# Fitting a minibinder to adenine phosphoribosyltransferase

This site on adenine phosphoribosyltransferase from Pseudomonadota mixes greasy side chains, charged groups and an exposed stretch of backbone. A binder has to cover the hydrophobic surface without stranding polar groups that would otherwise bond to water. All structures and binding effects here are computed rather than measured.

Target: MKQHPLAQYLEAVPDFPKEGILFQDISPLLRDHFVATIDAMSLLFSAKEWAEVDYLVGVESRGFIFASALALKHDKGFVKVRKPGKLPNVHASMEYGLEYGTDKLEMQKGNGKKVIICDDLIATGGSMQAAAKLCNEVGYEVVGMACLVDLKALNSFSHDGMTVRSVIQFDD

Starting binder: MDELDEELDRAMEEARRSGSKEAKARVYEIARRIMEELDLGDFTGFPIPKGVEFLRDRDRDRDR

Predicted starting complex, target first:
């Protein structure tokens, strides 16, 4: 169907890292079109919506790229969600993934402020779900979720009636 | 790592057979685990396993 023009800058790398995988490399997009990418993500929310936001939350670690850039652009704070052992003063942890004990994310204590959560990709929705639950648990109010790429064919994810806003969608 | 490779193959066969969103999601999760085990979790990109159906210019005709 119609695709955002930025999708043309993804580079398909066959059989990487293993045979049977077509890796979609975002590096050319980041190198040559980063400002356009951040502007596109910024436009996922209206000026009125941005006025309600205090912080951008970035998910480990690729989400930091987009959340920090958006935070700078909109004069907001930046908060991290990380894997175990990578933050001091952890307040809460949340497991995710389809198999026992495979993945966990952690956050420091929040302060009641309103946040938008950002990541580079939503595939199954598991990591974003864990991040959203963590944000609520540590004391943030989640008012939006954004990503650069949404693999819509793999999820029907929502949180508190909100869906993820995305620049590039791979549907069916 | 050999276990993940075998698990990926089985999951891809199941996704091709069933076509379900759940089977495709499992294929992706195994591919993501492979990236992590190879210490490639910070690469800016994402793995699309063969047999997961969402290519941009896909021919709608399926092999019969």
């Amino acid at each position: 169907m119609k695709q955002h023009p930025l999708a043309q800058y993804l580079e398909a790398v066959p059989d990487f890292p293993k045979e049977g995988i077509l890796f979609q490399d975002i590096s050319p997009l980041l190198r040559d079109h980063f400002v356009a990418t951040i502007d596109a993500m910024s436009l996922l929310f209206s000026a009125k919506e941005w006025a309600e936001v205090d912080y951008l939350v970035g998910v480990e670690s690729r989400g930091f790229i987009f959340a920090s850039a958006l935070a700078l652009k909109h004069d907001k704070g930046f908060v991290k969600v990380r894997k175990p052992g990578k933050l001091p003063n952890v307040h809460a942890s949340m497991e995710y993934g389809l198999e026992y004990g495979t993945d966990k994310l952690e956050m420091q204590k929040g302060n009641g402020k309103k946040v938008i959560i950002c990541d580079d990709l939503i595939a199954t929705g598991g990591s974003m779900q864990a991040a959203a639950k963590l944000c609520n648990e540590v004391g943030y109010e989640v008012v939006g979720m954004a990503c650069l790429v949404d693999l819509k064919a793999l999820n029907s994810f929502s949180h508190d009636g909100m869906t993820v806003r995305s620049v590039i969608q791979f549907d069916d | 790592m050999d276990e993940l490779d075998e698990e990926l193959d089985r999951a891809m066969e199941e996704a091709r057979r069933s076509g379900s969103k759940e089977a495709k999601a499992r294929v992706y999760e195994i591919a993501r685990r492979i990236m992590e085990e190879l210490d490639l979790g910070d690469f800016t990109g994402f793995p699309i396993p063969k047999g997961v159906e969402f290519l941009r210019d896909r021919d709608r005709d399926r092999d019969r």

The 64-residue binder has two helices, followed by a short strand that pairs with the target's backbone. Each trial mutates the binder and is compared with the baseline, the best design up to that point.

## T44P + L55A

T44P + L55A improves predicted binding. Proline, just before the binder's strand, gives up threonine's hydrogen bond to target S27 but keeps the backbone bond to I26 and contact with L30. In the tail, A55 gains a backbone bond to target D171 and touches D172. A stiffer loop or an anchored tail could explain the gain, and both mutations enter the baseline.

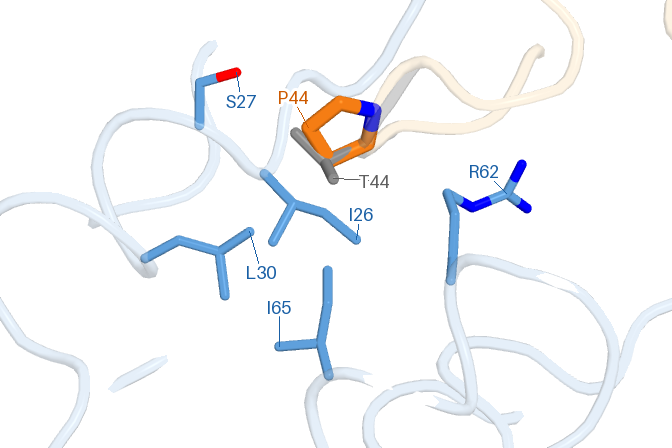
T44P near target I26, S27 and L30, with the old side chain gray, the new one orange and target residues blue. The close-ups each come from a single predicted structure, whose polar contacts are dashed; the text counts only contacts that most of the models share.

## E37Q + P47L

E37Q + P47L is worth a look, because it impairs predicted binding and leaves no reliable pose. E37, in the second helix, had no stable target contact, and strand residue P47 only grazed target I21, L22 and F23. These contacts don't explain the loss, and the baseline stands.

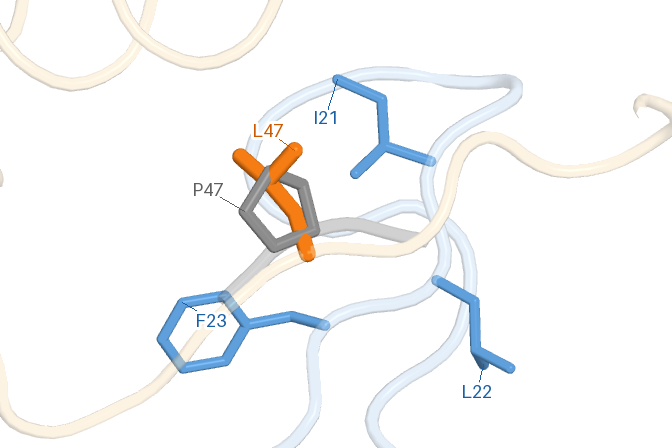
P47L beside target I21, L22 and F23.

## I48L

As a result of I48L, predicted affinity is essentially neither gained nor lost. This strand position keeps its backbone bond to target L22 and contacts with Q24 and F170. Leucine also reaches L151, but binder R26 loses its salt bridge to target E99. Either isomer seems to fit, and isoleucine stays.

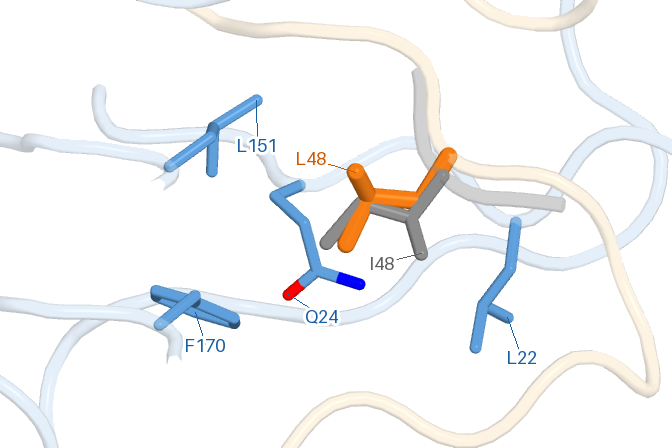
I48L among target L22, Q24, L151 and F170.

## L40I + P44L

L40I + P44L weakens predicted binding. Loop position 40 touches target F16 either way, while L44 retains proline's contacts and adds target R62 and I65. Lost loop rigidity may outweigh the extra contact, though I40 could also be responsible. Neither is kept.

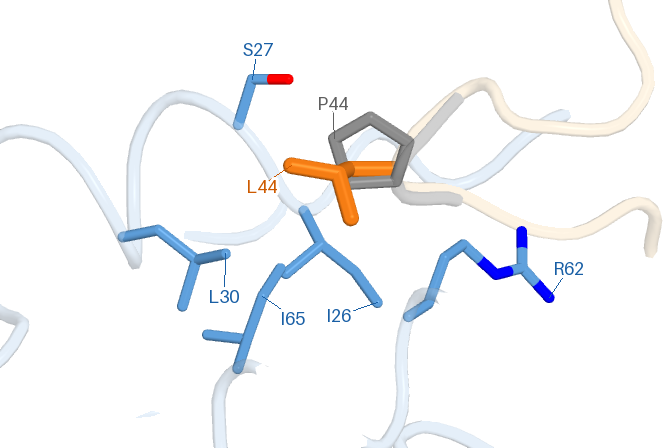
P44L near target I26, L30, R62 and I65.

## M12L

M12L is worth a look, because it greatly improves predicted binding. In the first helix, methionine only brushed target G20, whereas leucine rests against it. Binder A31 and P47 also gain contact with target I21 and F23. Elsewhere, binder K21 loses a hydrogen bond, and R32 loses a salt bridge and approaches the like-charged target R62.

Glycine has no side chain, so compact leucine may seat the helices more snugly on this loop. L12 joins the baseline.

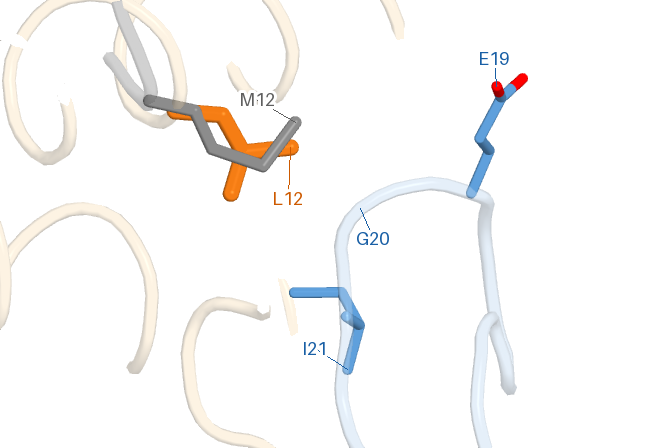
M12L against target E19, G20 and I21.

## I30Q + A31S

As a result of I30Q + A31S, predicted affinity is lost. Both make the second helix more polar: Q30 drops isoleucine's contact with target Y100, and S31 largely lets go of target I21. Those partners probably prefer hydrocarbon neighbours, so the baseline holds.

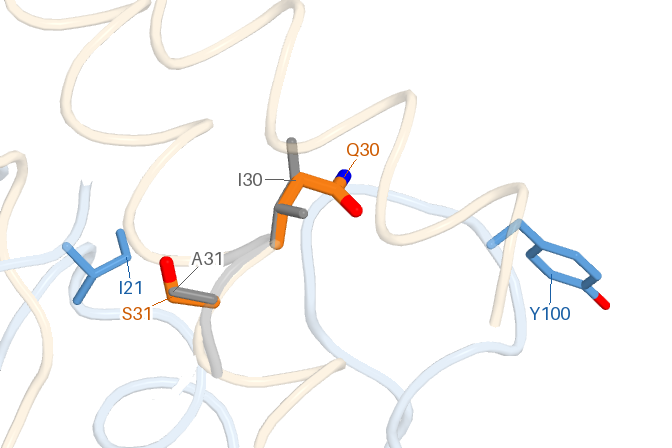
I30Q and A31S with target Y100 and I21.

## Y28I + D42E

Y28I + D42E weakens predicted binding. From the second helix, tyrosine covered target L121, A123, L151 and L154. Isoleucine misses L121 and only skims the rest, while loop position 42 keeps its hydrogen bond to target S61. An underfilled hydrophobic patch is the likelier cause, and both mutations are dropped.

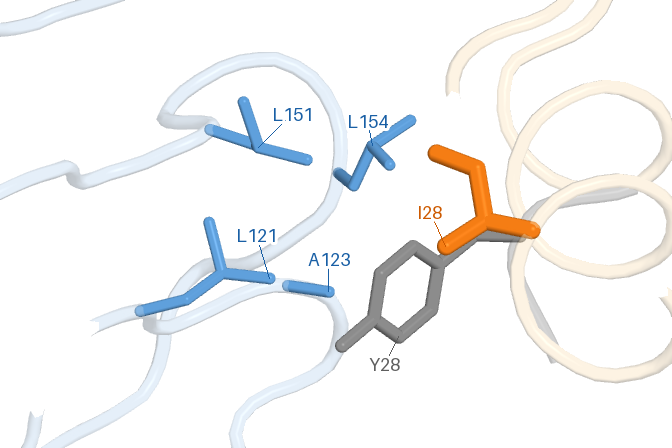
Y28I facing target L121, A123, L151 and L154.

## E29L + I48L

E29L + I48L is worth a look, because it improves predicted binding. Leucine at helix position 29 keeps contact with target T124, adds Y100 and removes a charge from the interface. L48 keeps its backbone bond to target L22 and reaches L151 and F170. Since I48L alone was neutral on an earlier baseline, L29 probably contributes more. Both carry forward.

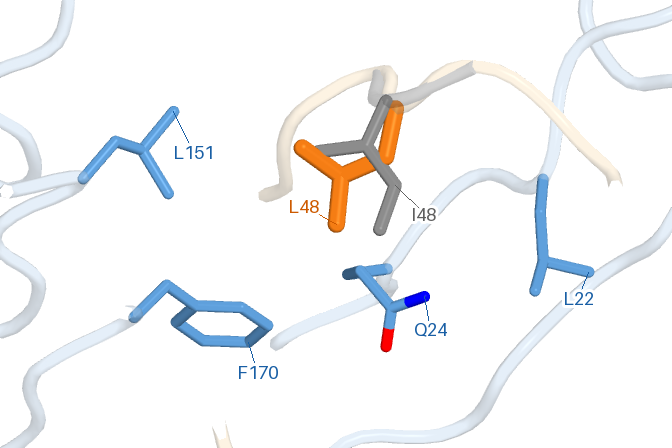
I48L with target L22, Q24, L151 and F170.

## F43Y + K50M

As a result of F43Y + K50M, predicted affinity is gained. The ring at loop position 43 still lies against target F23 and D25, and its new hydroxyl suits the polar surroundings, with hydrogen bonds appearing to D25 and S27. Past the strand, M50 trades a salt bridge with target D15 for nonpolar contact with P14 and D15, keeping the backbone bond to G20. Either could be helping, and both enter the baseline.

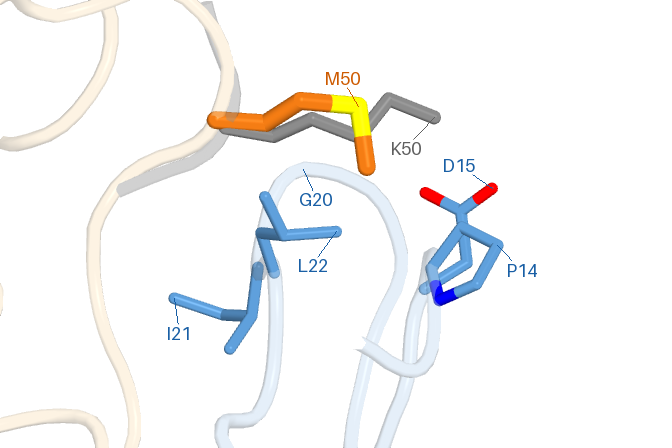
K50M along target P14, D15, G20, I21 and L22.

## K21I + G45K

K21I + G45K sharply weakens predicted binding, and no trustworthy pose emerges. Helix residue K21 had touched target L154 and N155, while strand residue G45 lay lightly along target F23 to I26. Lysine may not fit where glycine sat, but the mutations aren't tested separately. Neither stays.

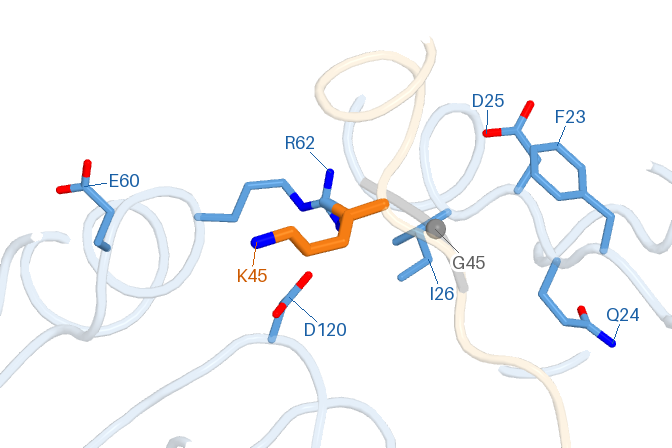
G45K near target F23, Q24, D25, I26 and R62.

## Y28E

Y28E is worth a look, because it impairs predicted binding on its own. Glutamate touches target A123 and L154 but loses L121 and L151. Like isoleucine, it appears too small for the patch, and it also brings a charge to a greasy surface. Tyrosine remains.

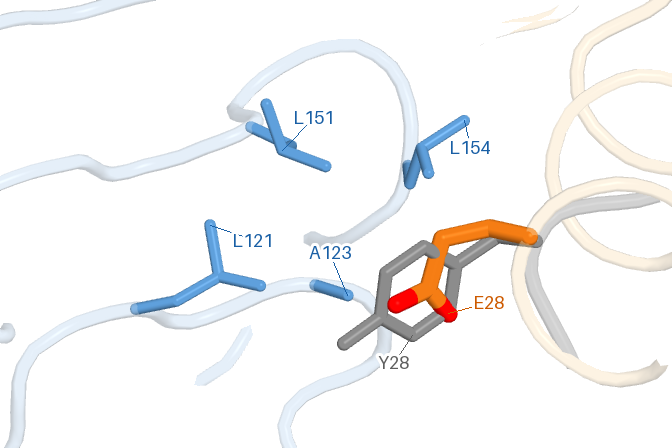
Y28E facing target L121, A123, L151 and L154.

## M50R + A55S

As a result of M50R + A55S, predicted affinity barely changes. Arginine restores the salt bridge to target D15 and gives up P14, plausibly an even trade. Tail position 55 has only glancing target contact before and after. The baseline is unchanged.

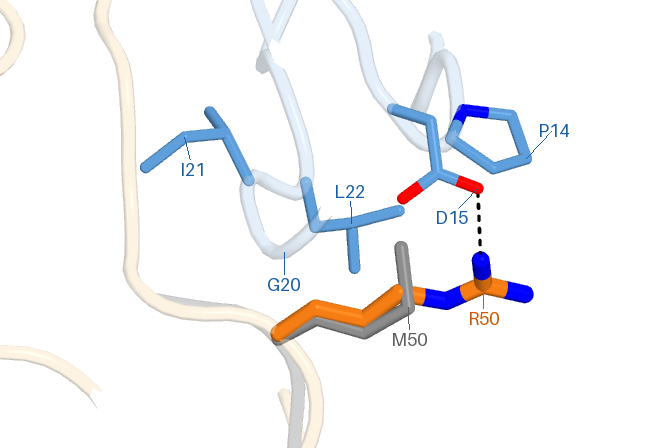
M50R near target P14, D15 and G20.

## L29M + Y43H

L29M + Y43H weakens predicted binding. Methionine touches target T124 just as leucine did. Histidine keeps contact with target F23 and a hydrogen bond to D25, but loses the bond to S27, perhaps because it is shorter than tyrosine. Both are discarded.

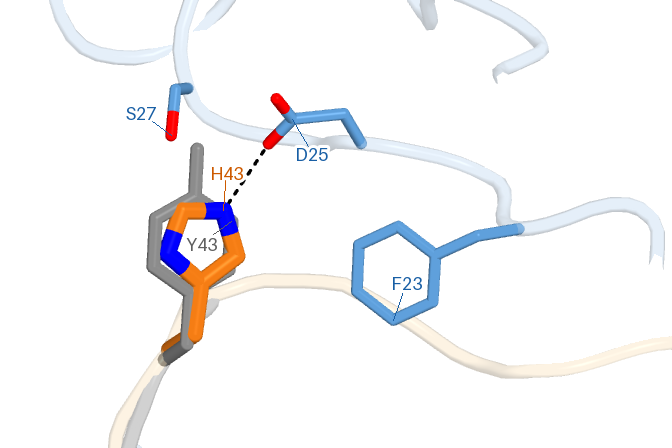
Y43H beside target F23, D25 and S27.

## D5E + M50K

D5E + M50K is worth a look, because it hardly moves predicted binding. In the first helix, E5 preserves the salt bridge to target K18, while K50 swaps target P14 for a salt bridge to D15. Neither is adopted, but lysine's apparent adequacy suggests that F43Y drove the earlier gain.

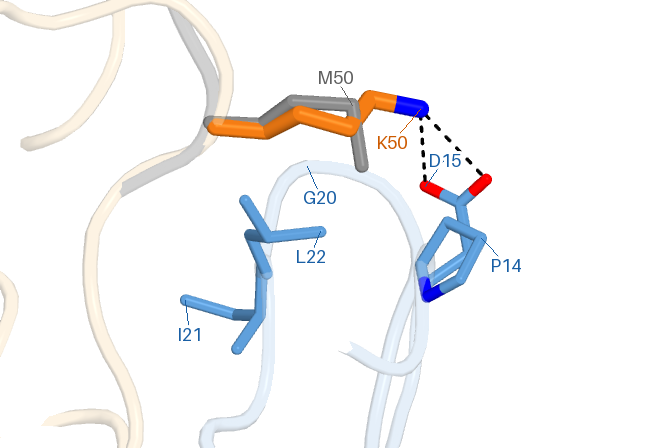
M50K near target P14, D15 and G20.

## L8T + Y43F

As a result of L8T + Y43F, much predicted affinity is lost. In the first helix, the smaller threonine keeps target K18 but loses I21. Phenylalanine retains the ring contacts without the hydrogen bonds to target D25 and S27. Both losses may matter, and the baseline stands.

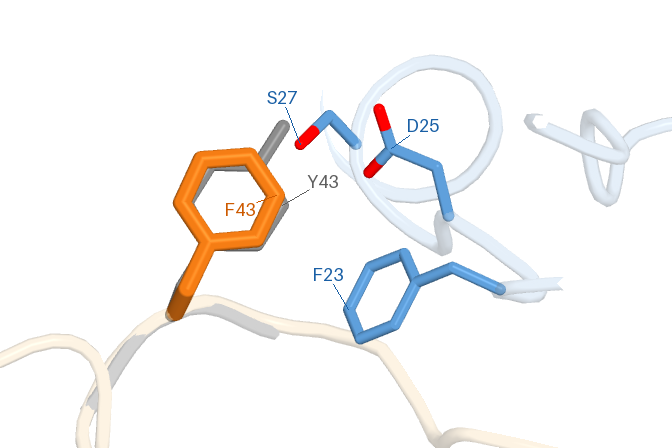
Y43F beside target F23, D25 and S27.

## E7Y + Y43D

E7Y + Y43D greatly weakens predicted binding. Y7, in the first helix, makes firmer contact with target Y100 than glutamate did. However, D43 loses tyrosine's hydrogen bonds and places a negative charge near target D25, and binder K24 loses its salt bridge to target D172. Repulsion at D25 is a likely contributor. Neither mutation survives.

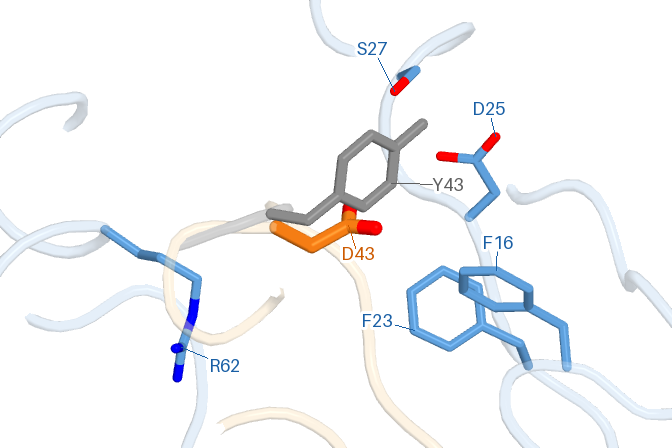
Y43D near target F23, D25, S27 and R62.

## R16L + L29I

R16L + L29I is worth a look, because it leaves predicted binding about where it was. Position 16, in the first helix, loses only a faint contact with target G20. Isoleucine still meets target T124, suggesting that either branched hydrophobe serves at 29. The baseline is retained.

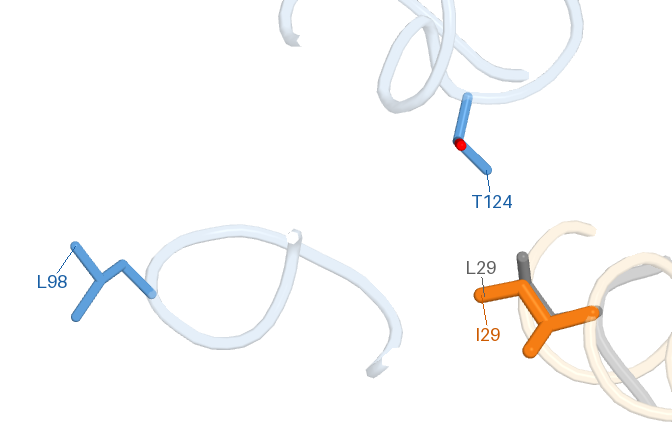
L29I near target L98 and T124.

## R26S + R56L

As a result of R26S + R56L, predicted affinity shows no clear gain or loss. At helix position 26, serine touches and hydrogen-bonds to target Y100, as arginine did. Tail position 56 has no lasting target contact in either form. Neither is taken up.

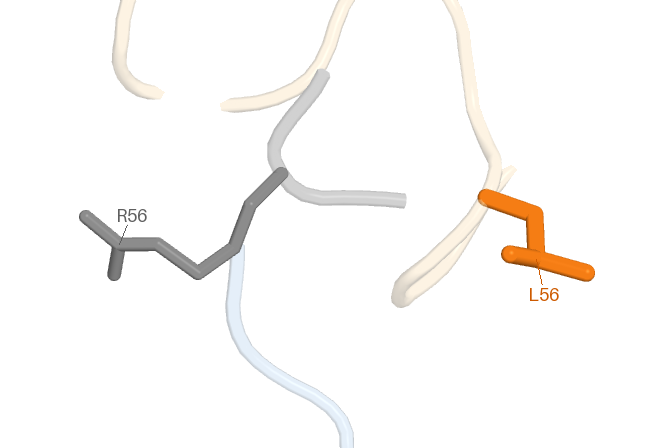
R56L, with the old binder laid onto the new pose and no target residue close enough to draw.

## The final design

The best design comes from the F43Y + K50M trial and carries M12L, E29L, F43Y, T44P, I48L, K50M and L55A. It is predicted to bind far better than the starting binder, with a confidently modelled interface.

Final binder: MDELDEELDRALEEARRSGSKEAKARVYLIARRIMEELDLGDYPGFPLPMGVEFARDRDRDRDR

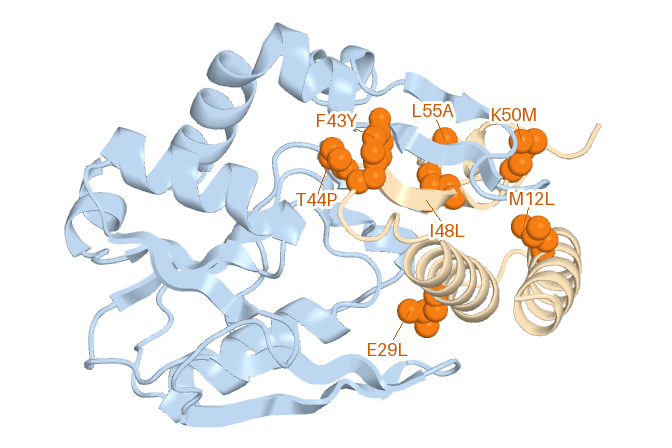
The final complex, with the target pale blue, the binder pale orange and side chains that differ from the start as orange spheres.

## What this target wants

The predictions favor a binder whose positions 44, 46, 48 and 50 form backbone bonds with target I26, Q24, L22 and G20. Around that pairing, F46 and a branched hydrophobe at 48 cover the surface near target L151 and F170, with the large ring of Y28 spanning L121, A123, L151 and L154. Leucine at 12, against target G20, is the clearest single gain.

Evidence from paired mutations also favors tyrosine at 43 for target D25 and S27, proline at 44, leucine or isoleucine at 29, and nonpolar side chains at 8, 30 and 31. Position 50 appears to accept methionine, lysine or arginine.

The predictions argue against shrinking or charging Y28 and against placing an acid beside target D25. Binder G45 and P47 are safest left alone, since each pair of mutations involving one of them loses a dependable pose.